The surface this binder covers is mostly helical, with a strand running beside it, and it belongs to a type II toxin-antitoxin system RelE family toxin from an unclassified Campylobacter. Many RelE toxins act by cutting messenger RNA on the ribosome. The binder is a nanobody, a single antibody domain that reaches its target through three loops, CDR1, CDR2 and CDR3.

Target sequence: MQWRIDFHKEVYKEFEKIGKVDSLFIIDKLKEFEKSYSEEFEKELIKIKKIKKLKTKSNIYRLRLRTFRVLYAKNNGILRLLVVRVRHRKNAYQNLETLDNIVENFENKIEQE

Starting binder sequence: QVQLAETGGGLVQPGGARTLSCAASESSIIVYNMGWYRQAPGKPRELVAEITVFGVARYGDSLKGRFTISRDNAANTVNLQMNNLAPEDTALYYCNAKPVLSAGEDEYWGQGTQVTVSS

A model of the two together, with the target as the first chain:
């Protein structure tokens, strides 16, 4: 079984705001991330500060891609990553509490696809 | 930050072979695309070989067929096998590490190891 990345519906609106060129860059790097993903890979990316676990109520992780930040949650039981936010660094951390419900619901999923 | 230390340089006769090794520390190479570059006196630094985290290699245009790059993630090393060396291969050889998921803005270098090919 392999890990897969899903996008929360609101992220598509965020891609529209970012613009086509930068969104394609981000999507390309997320495909690379999906292909390489394991918990060991994530741990090493945390050590080199490409990923950080945020200090939030829910378990949110932040991936750095140039000036952009990708916020995601993970569910080991179904091997899924859920991208919940994609923004420029200067407004990526606003209102993080609004993501808690989405993340907690995702963490509790027990069925694949 | 990843630290890179090259070994294996030295004097070699034309037509000879040499293996360079790059030992990485402070980080695992599983999150780096790795490479070898070289610089001869008075010349710009040039690509010798690159190898991705997936093991896909590419080589500088003038070096194909003679050099082979490999990575050993368990040993945290990257090697460059050089065959049929000629005087024009004389250079300071550098190991390079580029974090994955990058637009190329971050990279790390070793101190280099000298390879001298002379008759």
């Amino acid at each position: 079984m392999q890990w897969r990345i899903d996008f929360h519906k609101e992220v598509y609106k965020e891609f529209e705001k970012i613009g086509k060129v930068d969104s394609l860059f981000i999507i390309d790097k997320l495909k690379e991330f999906e292909k390489s993903y394991s918990e060991e890979f994530e741990k090493e990316l945390i050590k080199i500060k490409k990923i950080k676990k945020l200090k939030t109520k829910s378990n949110i992780y932040r991936l750095r891609l140039r000036t952009f930040r990708v916020l995601y949650a993970k569910n080991n039981g179904i091997l899924r990553l859920l991208v919940v936010r994609v923004r420029h660094r200067k407004n990526a951390y606003q209102n993080l509490e609004t993501l808690d419900n989405i993340v907690e619901n995702f963490e509790n999923k027990i069925e694949q696809e | 930050q990843v630290q890179l230390a090259e070994t294996g340089g030295g004097l070699v006769q034309p037509g000879g072979a040499r293996t360079l090794s790059c030992a990485a520390s402070e980080s695992s190479i599983i999150v780096y695309n790795m490479g070898w570059y070289r610089q001869a006196p008075g010349k710009p630094r040039e690509l010798v070989a690159e190898i991705t985290v997936f093991g896909v290699a590419r080589y500088g245009d003038s070096l194909k067929g003679r050099f082979t790059i490999s990575r050993d993630n368990a040993a945290n090393t990257v090697n460059l096998q050089m065959n049929n060396l000629a005087p024009e291969d004389t250079a300071l050889y550098y190991c390079n590490a580029k974090p994955v998921l990058s637009a190329g803005e971050d990279e790390y270098w070793g101190q280099g190891t000298q390879v001298t090919v002379s008759s």

Residues are numbered sequentially along each chain, not by an antibody scheme. The covered patch mixes oily target residues (Phe25, Phe33, Phe41, Leu45, Ile48, Leu63) with charged ones (Lys29, Glu32, Lys35, Glu40, Glu44, Lys50, Arg66). In the starting model, CDR1 lies along Glu40 to Ile48, CDR2 touches Lys35 and Ser36, and CDR3 reaches from Phe25 to Lys50.

Structures and outcomes alike are computed, not measured: each effect on binding is inferred from how a structure prediction model rated the interface. The starting design is the first reference, and each trial is compared with the reference of the moment.

## Trial 1: Val31Tyr with Phe54Glu

Problem: Binder Val31 sits in CDR1 and Phe54 in CDR2. What happens when the first becomes a large aromatic residue and the second an acid?

Solution: The pair is predicted to destabilize the complex strongly, so the reference is unchanged. Val31 lies among target Phe41, Glu44, Leu45 and Ile48, while Phe54 rests on Lys35 and Ser36. With both swaps, the model cannot place either new side chain reliably. Tyrosine may simply be too bulky for valine's place, but the trial does not separate the two swaps.

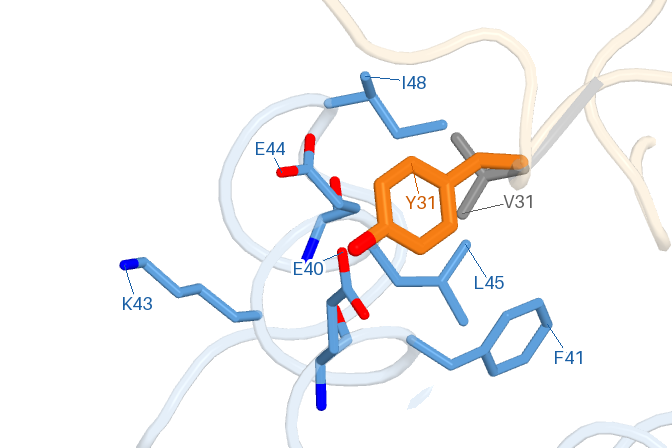
Val31Tyr laid onto the earlier design's pose, with the old side chain in gray, the new one in orange and target residues, including Phe41, Leu45 and Ile48, in blue. Throughout, dashed lines are the polar contacts of just the one model drawn; a bond that most other predictions lack is treated as absent in the text.

## Trial 2: Val53Ile

Problem: Val53 is in CDR2. Does one extra carbon on an oily side chain matter here?

Solution: The predicted effect is positive, and Ile53 enters the reference. Valine only grazes target Ser36; isoleucine lies against Phe41. The likely reason is size: the longer side chain offers more oily surface to an aromatic neighbor.

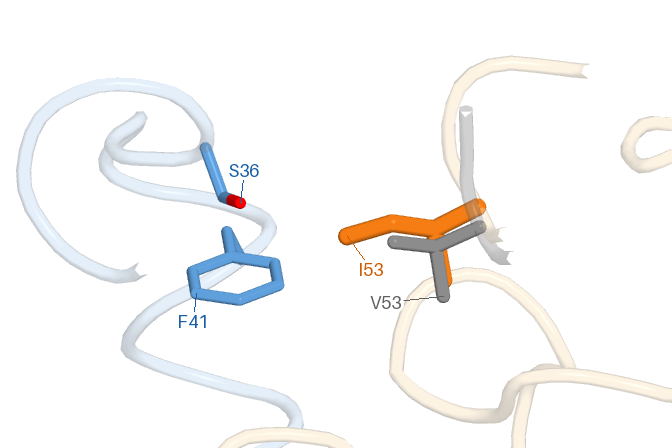
Val53Ile beside target Ser36 and Phe41.

## Trial 3: Ser27Lys with Pro99Arg

Problem: Ser27 belongs to CDR1 and Pro99 to CDR3. Can the edge of the interface use two new positive charges?

Solution: This double swap is predicted to be highly deleterious, and the reference stands. Before it, both residues make only slight contact with target Ile48. Afterwards, neither lysine nor arginine has a dependable position in the model. Charged side chains are poor company for an oily isoleucine, which may contribute, though the share of each swap is unknown.

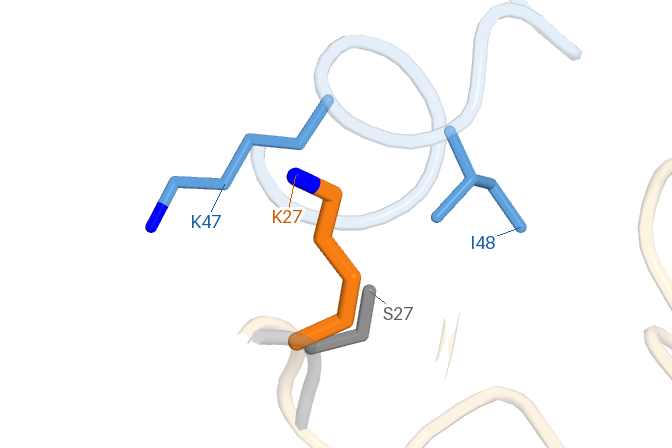
Ser27Lys laid onto the earlier design's pose, near target Lys47 and Ile48.

## Trial 4: Ser28Thr with Leu101Thr

Problem: Ser28 is in CDR1, Leu101 in CDR3. What if both become threonine, a small side chain with a hydroxyl group?

Solution: A large destabilization is predicted, and neither threonine is kept. In the reference, Ser28 touches target Glu44. Leu101 nestles against Glu32, Phe33 and Leu63, while its backbone hydrogen-bonds to Glu32 and Lys50. The new arrangement is too uncertain to read. Threonine is smaller and more polar than leucine, so weaker oily packing is a plausible cause, but Ser28Thr came along too.

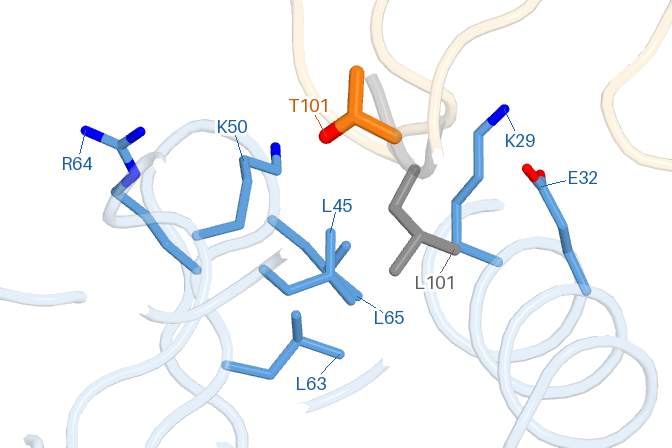
Leu101Thr laid onto the earlier design's pose, among target residues including Glu32, Lys50 and Leu63.

## Trial 5: Ile53Ala with Val100Ile

Problem: Ile53 in CDR2 shrinks to alanine while Val100 in CDR3 grows to isoleucine. Can one make up for the other?

Solution: No; together they are predicted to be strongly deleterious, and the reference keeps Ile53 and Val100. Both of these residues lie against target Phe41. After the swaps, the model offers no trustworthy placement for either replacement. Alanine has little surface to give Phe41, a likely part of the loss, although the effect of Val100Ile cannot be told apart.

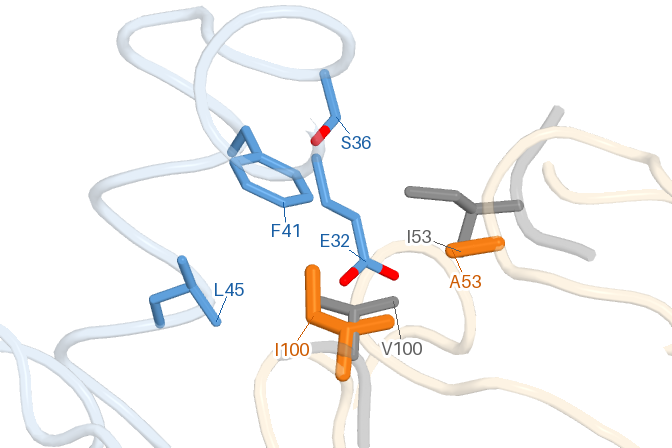
Val100Ile and Ile53Ala near target Glu32, Ser36, Phe41 and Leu45.

## Trial 6: Phe54His with Val56Ile

Problem: Two CDR2 residues change: Phe54 to histidine, which is aromatic but polar, and Val56 to the slightly larger isoleucine. Is the loop better served?

Solution: The pair is predicted to stabilize the complex, and both swaps join the reference. His54 keeps Phe54's contact with target Lys35 and Ser36 and adds a hydrogen bond to Ser36. Position 56 has no lasting target contact before or after. The polar ring probably suits this polar spot, but a contribution from Ile56 cannot be excluded.

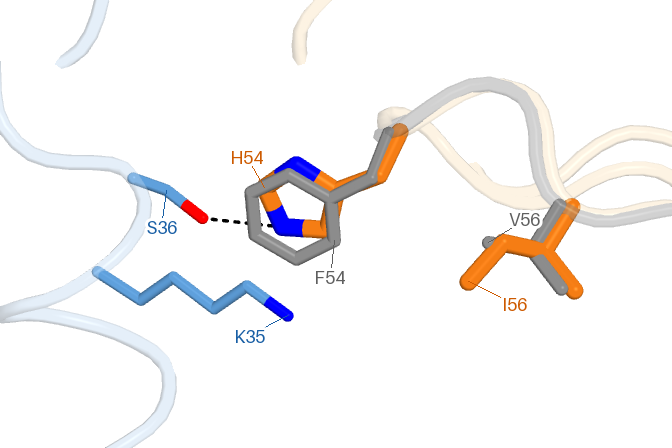
Phe54His and Val56Ile, with target Lys35 and Ser36.

## Trial 7: Val31Ala

Problem: Val31 of CDR1 is cut back to alanine. How much do its missing carbons count?

Solution: A great deal, by this prediction: the complex is strongly destabilized and Val31 stays. Valine touches target Phe41, Glu44, Leu45 and Ile48; alanine keeps only Phe41 and Glu44. Elsewhere, Pro99 gains contact with Ile48, but Ile53 loses Phe41 and the backbone of Ser102 loses its hydrogen bond to Lys29. Alanine is probably too small to fill the space.

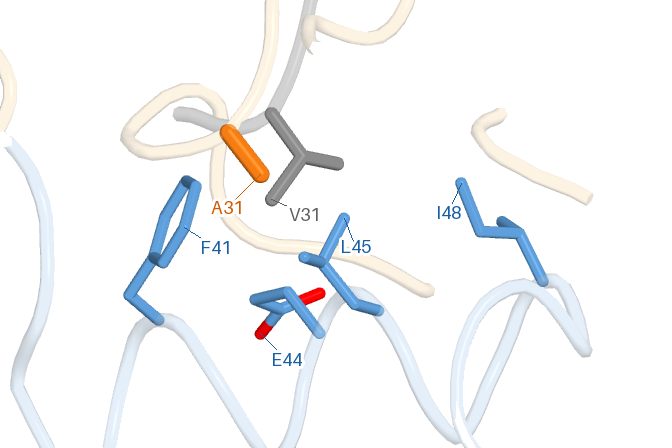
Val31Ala beside target Phe41, Glu44, Leu45 and Ile48.

## Trial 8: His54Gly with Val100Ile

Problem: His54 in CDR2 loses its side chain altogether, and Val100 in CDR3 becomes isoleucine. What does the interface make of that?

Solution: The predicted effect is strongly negative, so both original residues remain. His54 had touched target Lys35 and Ser36 and hydrogen-bonded to Ser36; Gly54 has no stable contact. Ile100 still lies against Phe41, as Val100 did, while the backbone of Leu101 drops its hydrogen bond to Glu32. Glycine has no side chain to replace what histidine gave, though Val100Ile may also play a part.

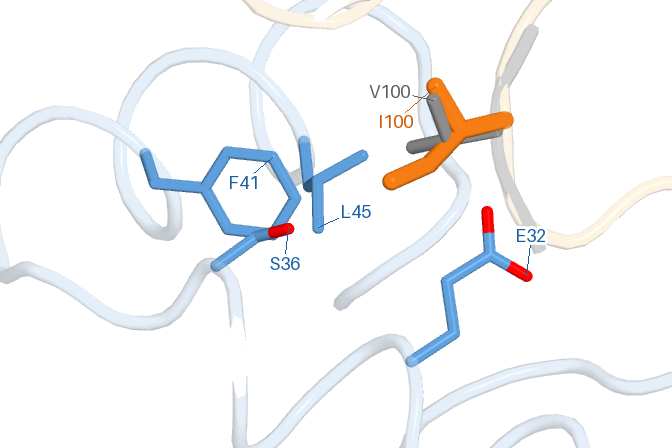
Val100Ile near target Glu32, Ser36, Phe41 and Leu45.

## Trial 9: Ser102Arg

Problem: Ser102 sits in CDR3. Can a long, positively charged side chain take the place of a small one?

Solution: Arginine is predicted to be highly deleterious here, and Ser102 is retained. The backbone of Ser102 hydrogen-bonds to target Lys29; with Arg102 that bond is gone and only a faint contact with Lys29 remains. Two positive charges brought close together repel, which may explain the loss.

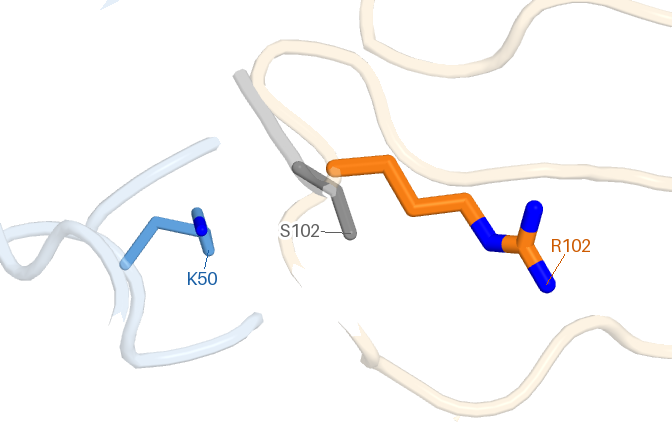
Ser102Arg, with target Lys50.

## Trial 10: Val31Phe

Problem: Position 31 in CDR1 is tried with phenylalanine, oily like valine but much larger. Is there room for the ring?

Solution: Apparently not, since the complex is predicted to be much less stable, and Val31 is kept. Valine's contacts run across target Phe41, Glu44, Leu45 and Ile48, whereas the model is unsure where Phe31 would go. As phenylalanine is thoroughly oily, bulk is the likelier obstacle.

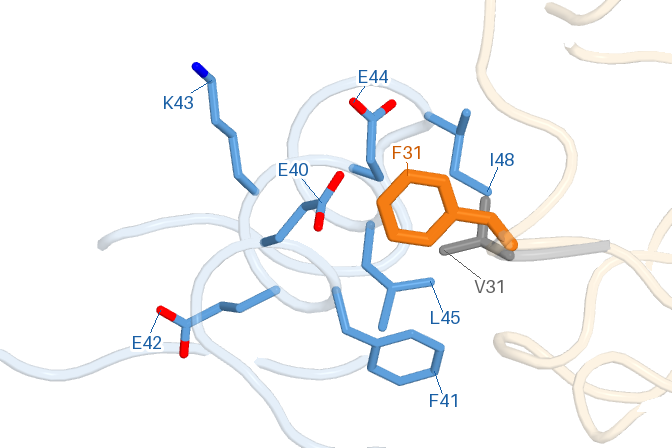
Val31Phe laid onto the earlier design's pose, among target residues including Phe41, Glu44, Leu45 and Ile48.

## Trial 11: Tyr32Thr with Asp106Tyr

Problem: Tyr32 of CDR1 gives up its ring, while Asp106 of CDR3 gains one and loses its charge. Is this a fair exchange?

Solution: The prediction is a severe loss of stability, and the reference does not move. Tyr32 lies against target Ile48, whereas Asp106 has no persistent partner. Neither replacement can be located with confidence. Threonine offers Ile48 less surface than tyrosine, a possible reason, but Asp106Tyr could be responsible as well.

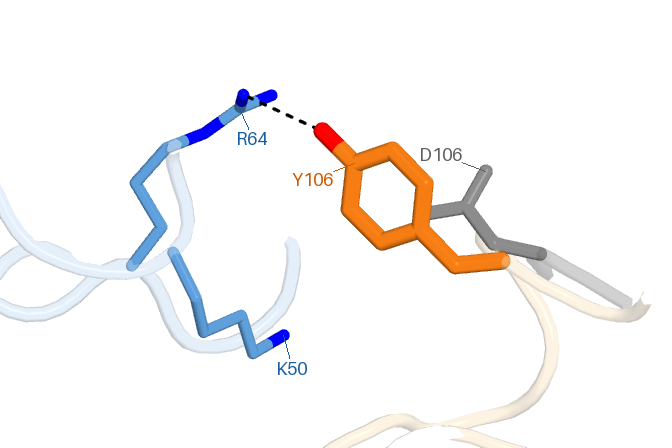
Asp106Tyr near target Lys50 and Arg64.

## Trial 12: Val31His

Problem: Histidine now stands in for Val31 in CDR1, bringing a smaller ring than phenylalanine's and some polarity. Does that suit the site?

Solution: Histidine is predicted to be strongly destabilizing, and valine holds its place. The contacts at stake are again target Phe41, Glu44, Leu45 and Ile48, and His31 has no clear position among them. It is both larger and more polar than valine, and either property could work against it beside these oily residues.

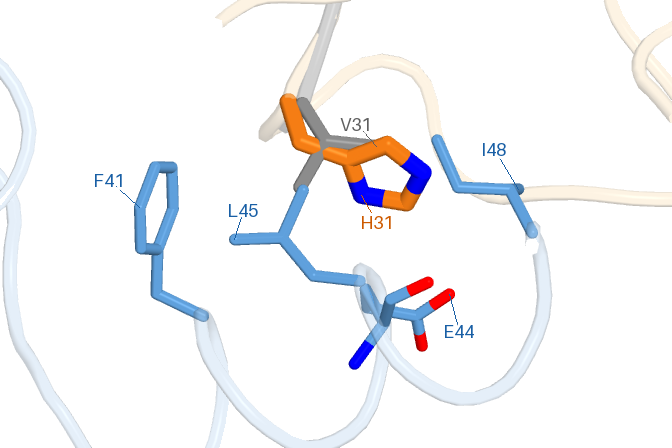
Val31His laid onto the earlier design's pose, with target Phe41, Glu44, Leu45 and Ile48.

## Trial 13: Ser28Lys with Pro99Leu

Problem: Ser28 in CDR1 becomes a long, positively charged residue, and Pro99 in CDR3 becomes a flexible, oily one. How do the two fare together?

Solution: They are predicted to be highly beneficial, and both are carried forward. Ser28 only touched target Glu44. Lys28 keeps that contact, forms a salt bridge with Glu40 and hydrogen-bonds to Glu44 through its backbone. Leu99 lies against Ile48 and Lys50, where Pro99 had merely brushed Ile48. Ser27 also gains a hydrogen bond to Glu44, while Ile30 loses its contact there. Opposite charges attract, which fits Lys28, but the gain belongs to the pair.

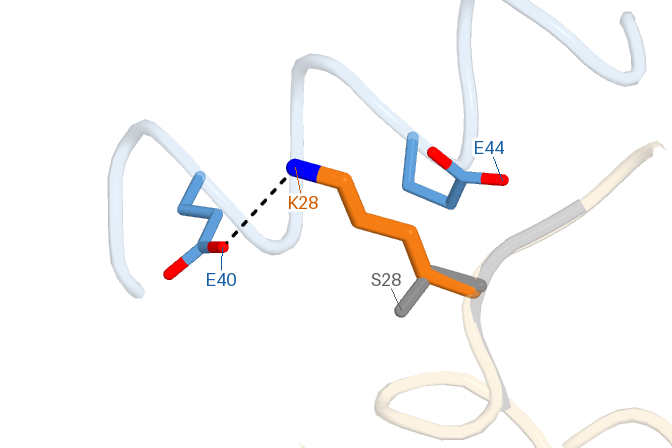
Ser28Lys beside target Glu40 and Glu44.

## Trial 14: Lys28Gln with Leu99Met

Problem: Lys28 in CDR1 is replaced by glutamine, which is polar but uncharged, and Leu99 in CDR3 by methionine, also oily. Are these near-equivalents good enough?

Solution: The predicted effect is negative, though not drastic, and the reference keeps Lys28 and Leu99. Gln28 still touches target Glu44 and hydrogen-bonds to it, but the salt bridge with Glu40 disappears. Met99 retains Ile48 and Lys50. Even new salt bridges from Asp106 to Lys50 and Arg64, and a regained contact between Ile30 and Glu44, do not make up the difference. The lost charge at position 28 is a reasonable suspect, not a proven one.

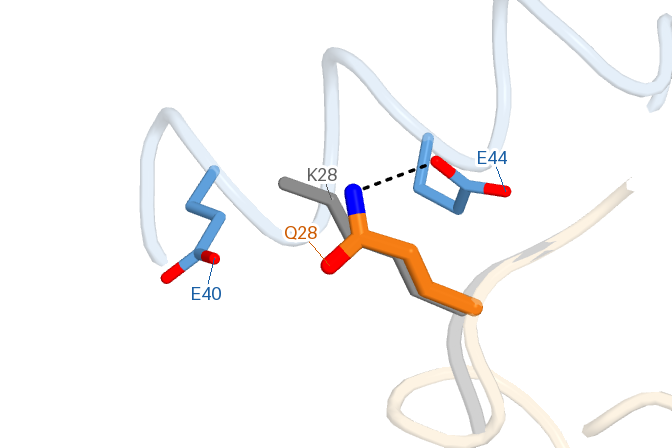
Lys28Gln beside target Glu40 and Glu44.

## Trial 15: Tyr32Asp

Problem: Tyr32 in CDR1 becomes aspartate, trading an aromatic ring for a small, negative side chain. Does the position tolerate it?

Solution: It is predicted not to: the swap is heavily destabilizing and Tyr32 remains. In this reference Tyr32 makes only light contact with target Ile48, and Asp32 has no reliable placement, so the contacts alone do not account for so large an effect. A negative charge near the target's acidic residues may be part of it.

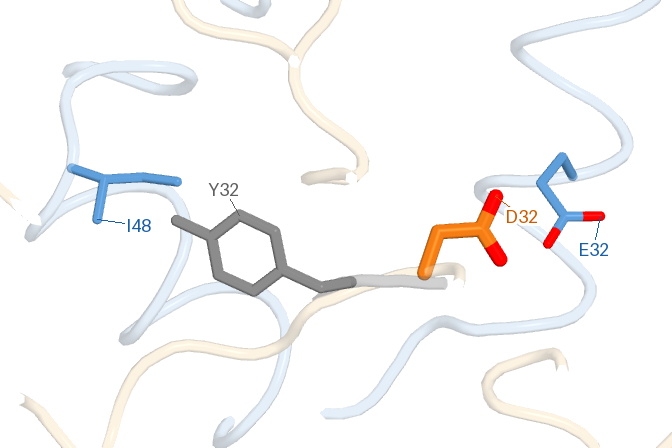
Tyr32Asp laid onto the earlier design's pose, near target Glu32 and Ile48.

## Trial 16: Ile53Val with His54Phe

Problem: Two neighbors in CDR2 change: Ile53 to valine and His54 to phenylalanine, the residues the starting design had. Does the loop miss what it gives up?

Solution: The pair is predicted to be deleterious, by a plain rather than large margin, and is not adopted. Ile53 makes light contact with target Ser36 and Phe41; Val53 reaches only Ser36. Phe54 still rests on Lys35 and Ser36 but lacks histidine's hydrogen bond to Ser36. Losing that polar partner is a likely factor, though the smaller residue 53 may matter too.

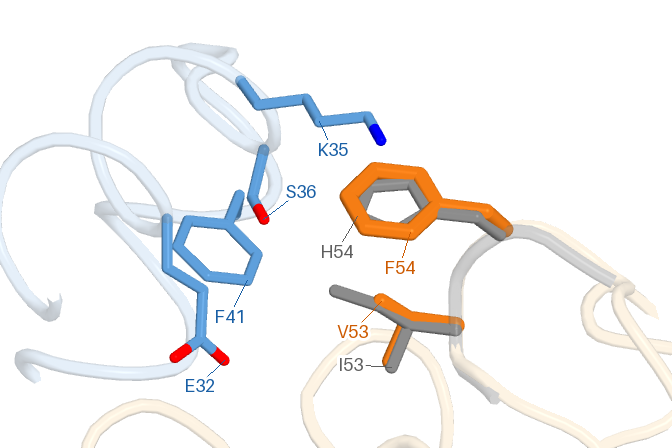
His54Phe and Ile53Val, with target Glu32, Lys35, Ser36 and Phe41.

## The best design overall

The best design is the reference set in Trial 13. It differs from the start by Ser28Lys, Val53Ile, Phe54His, Val56Ile and Pro99Leu, and is predicted to bind far better.

Final binder sequence: QVQLAETGGGLVQPGGARTLSCAASESKIIVYNMGWYRQAPGKPRELVAEITIHGIARYGDSLKGRFTISRDNAANTVNLQMNNLAPEDTALYYCNAKLVLSAGEDEYWGQGTQVTVSS

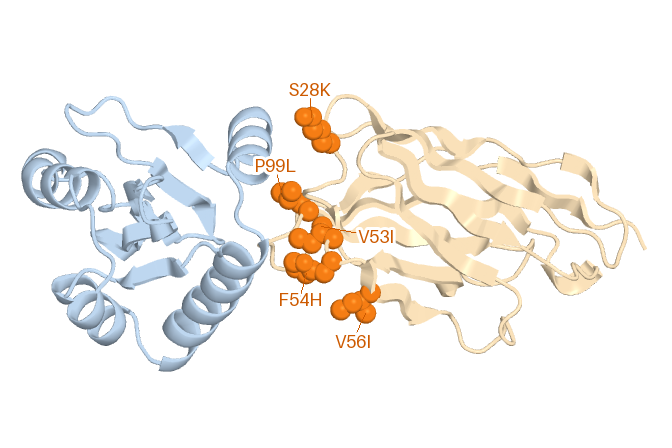
The whole final complex, with the target in pale blue, the binder in pale orange and the changed side chains as orange spheres.

## What this target wants from a binder

For the oily stretch around target Phe41, Leu45 and Ile48, the predictions favor a mid-sized, oily residue at binder position 31. Valine outranks alanine, phenylalanine and histidine in single swaps, and tyrosine fails in a pair. Isoleucine at 53 is favored over valine, and Val100 is best left alone, although isoleucine there was tried only alongside other swaps.

Near target Glu40 and Glu44, a positive charge at position 28 looks favorable, and leucine at 99 appears to suit Ile48 and Lys50. These two arrived together, so their shares are uncertain. Beside Lys35 and Ser36, position 54 seems to want an aromatic ring that can also hydrogen-bond, as histidine does, but every test there was paired.

In CDR3, Leu101 offers oily contact to Phe33 and Leu63, and its replacement by threonine, in a pair, did badly. Ser102 should stay small and uncharged near Lys29, given the single failure of arginine. Ala103 touches Phe25 and Arg66 but was never varied.

What the predictions advise against is bulk or excessive trimming at 31, aspartate at 32, and arginine at 102. They also caution, less firmly, against adding positive charge at 27 and 99 together. All of this is computed guidance, and whether any of these designs binds remains to be tested.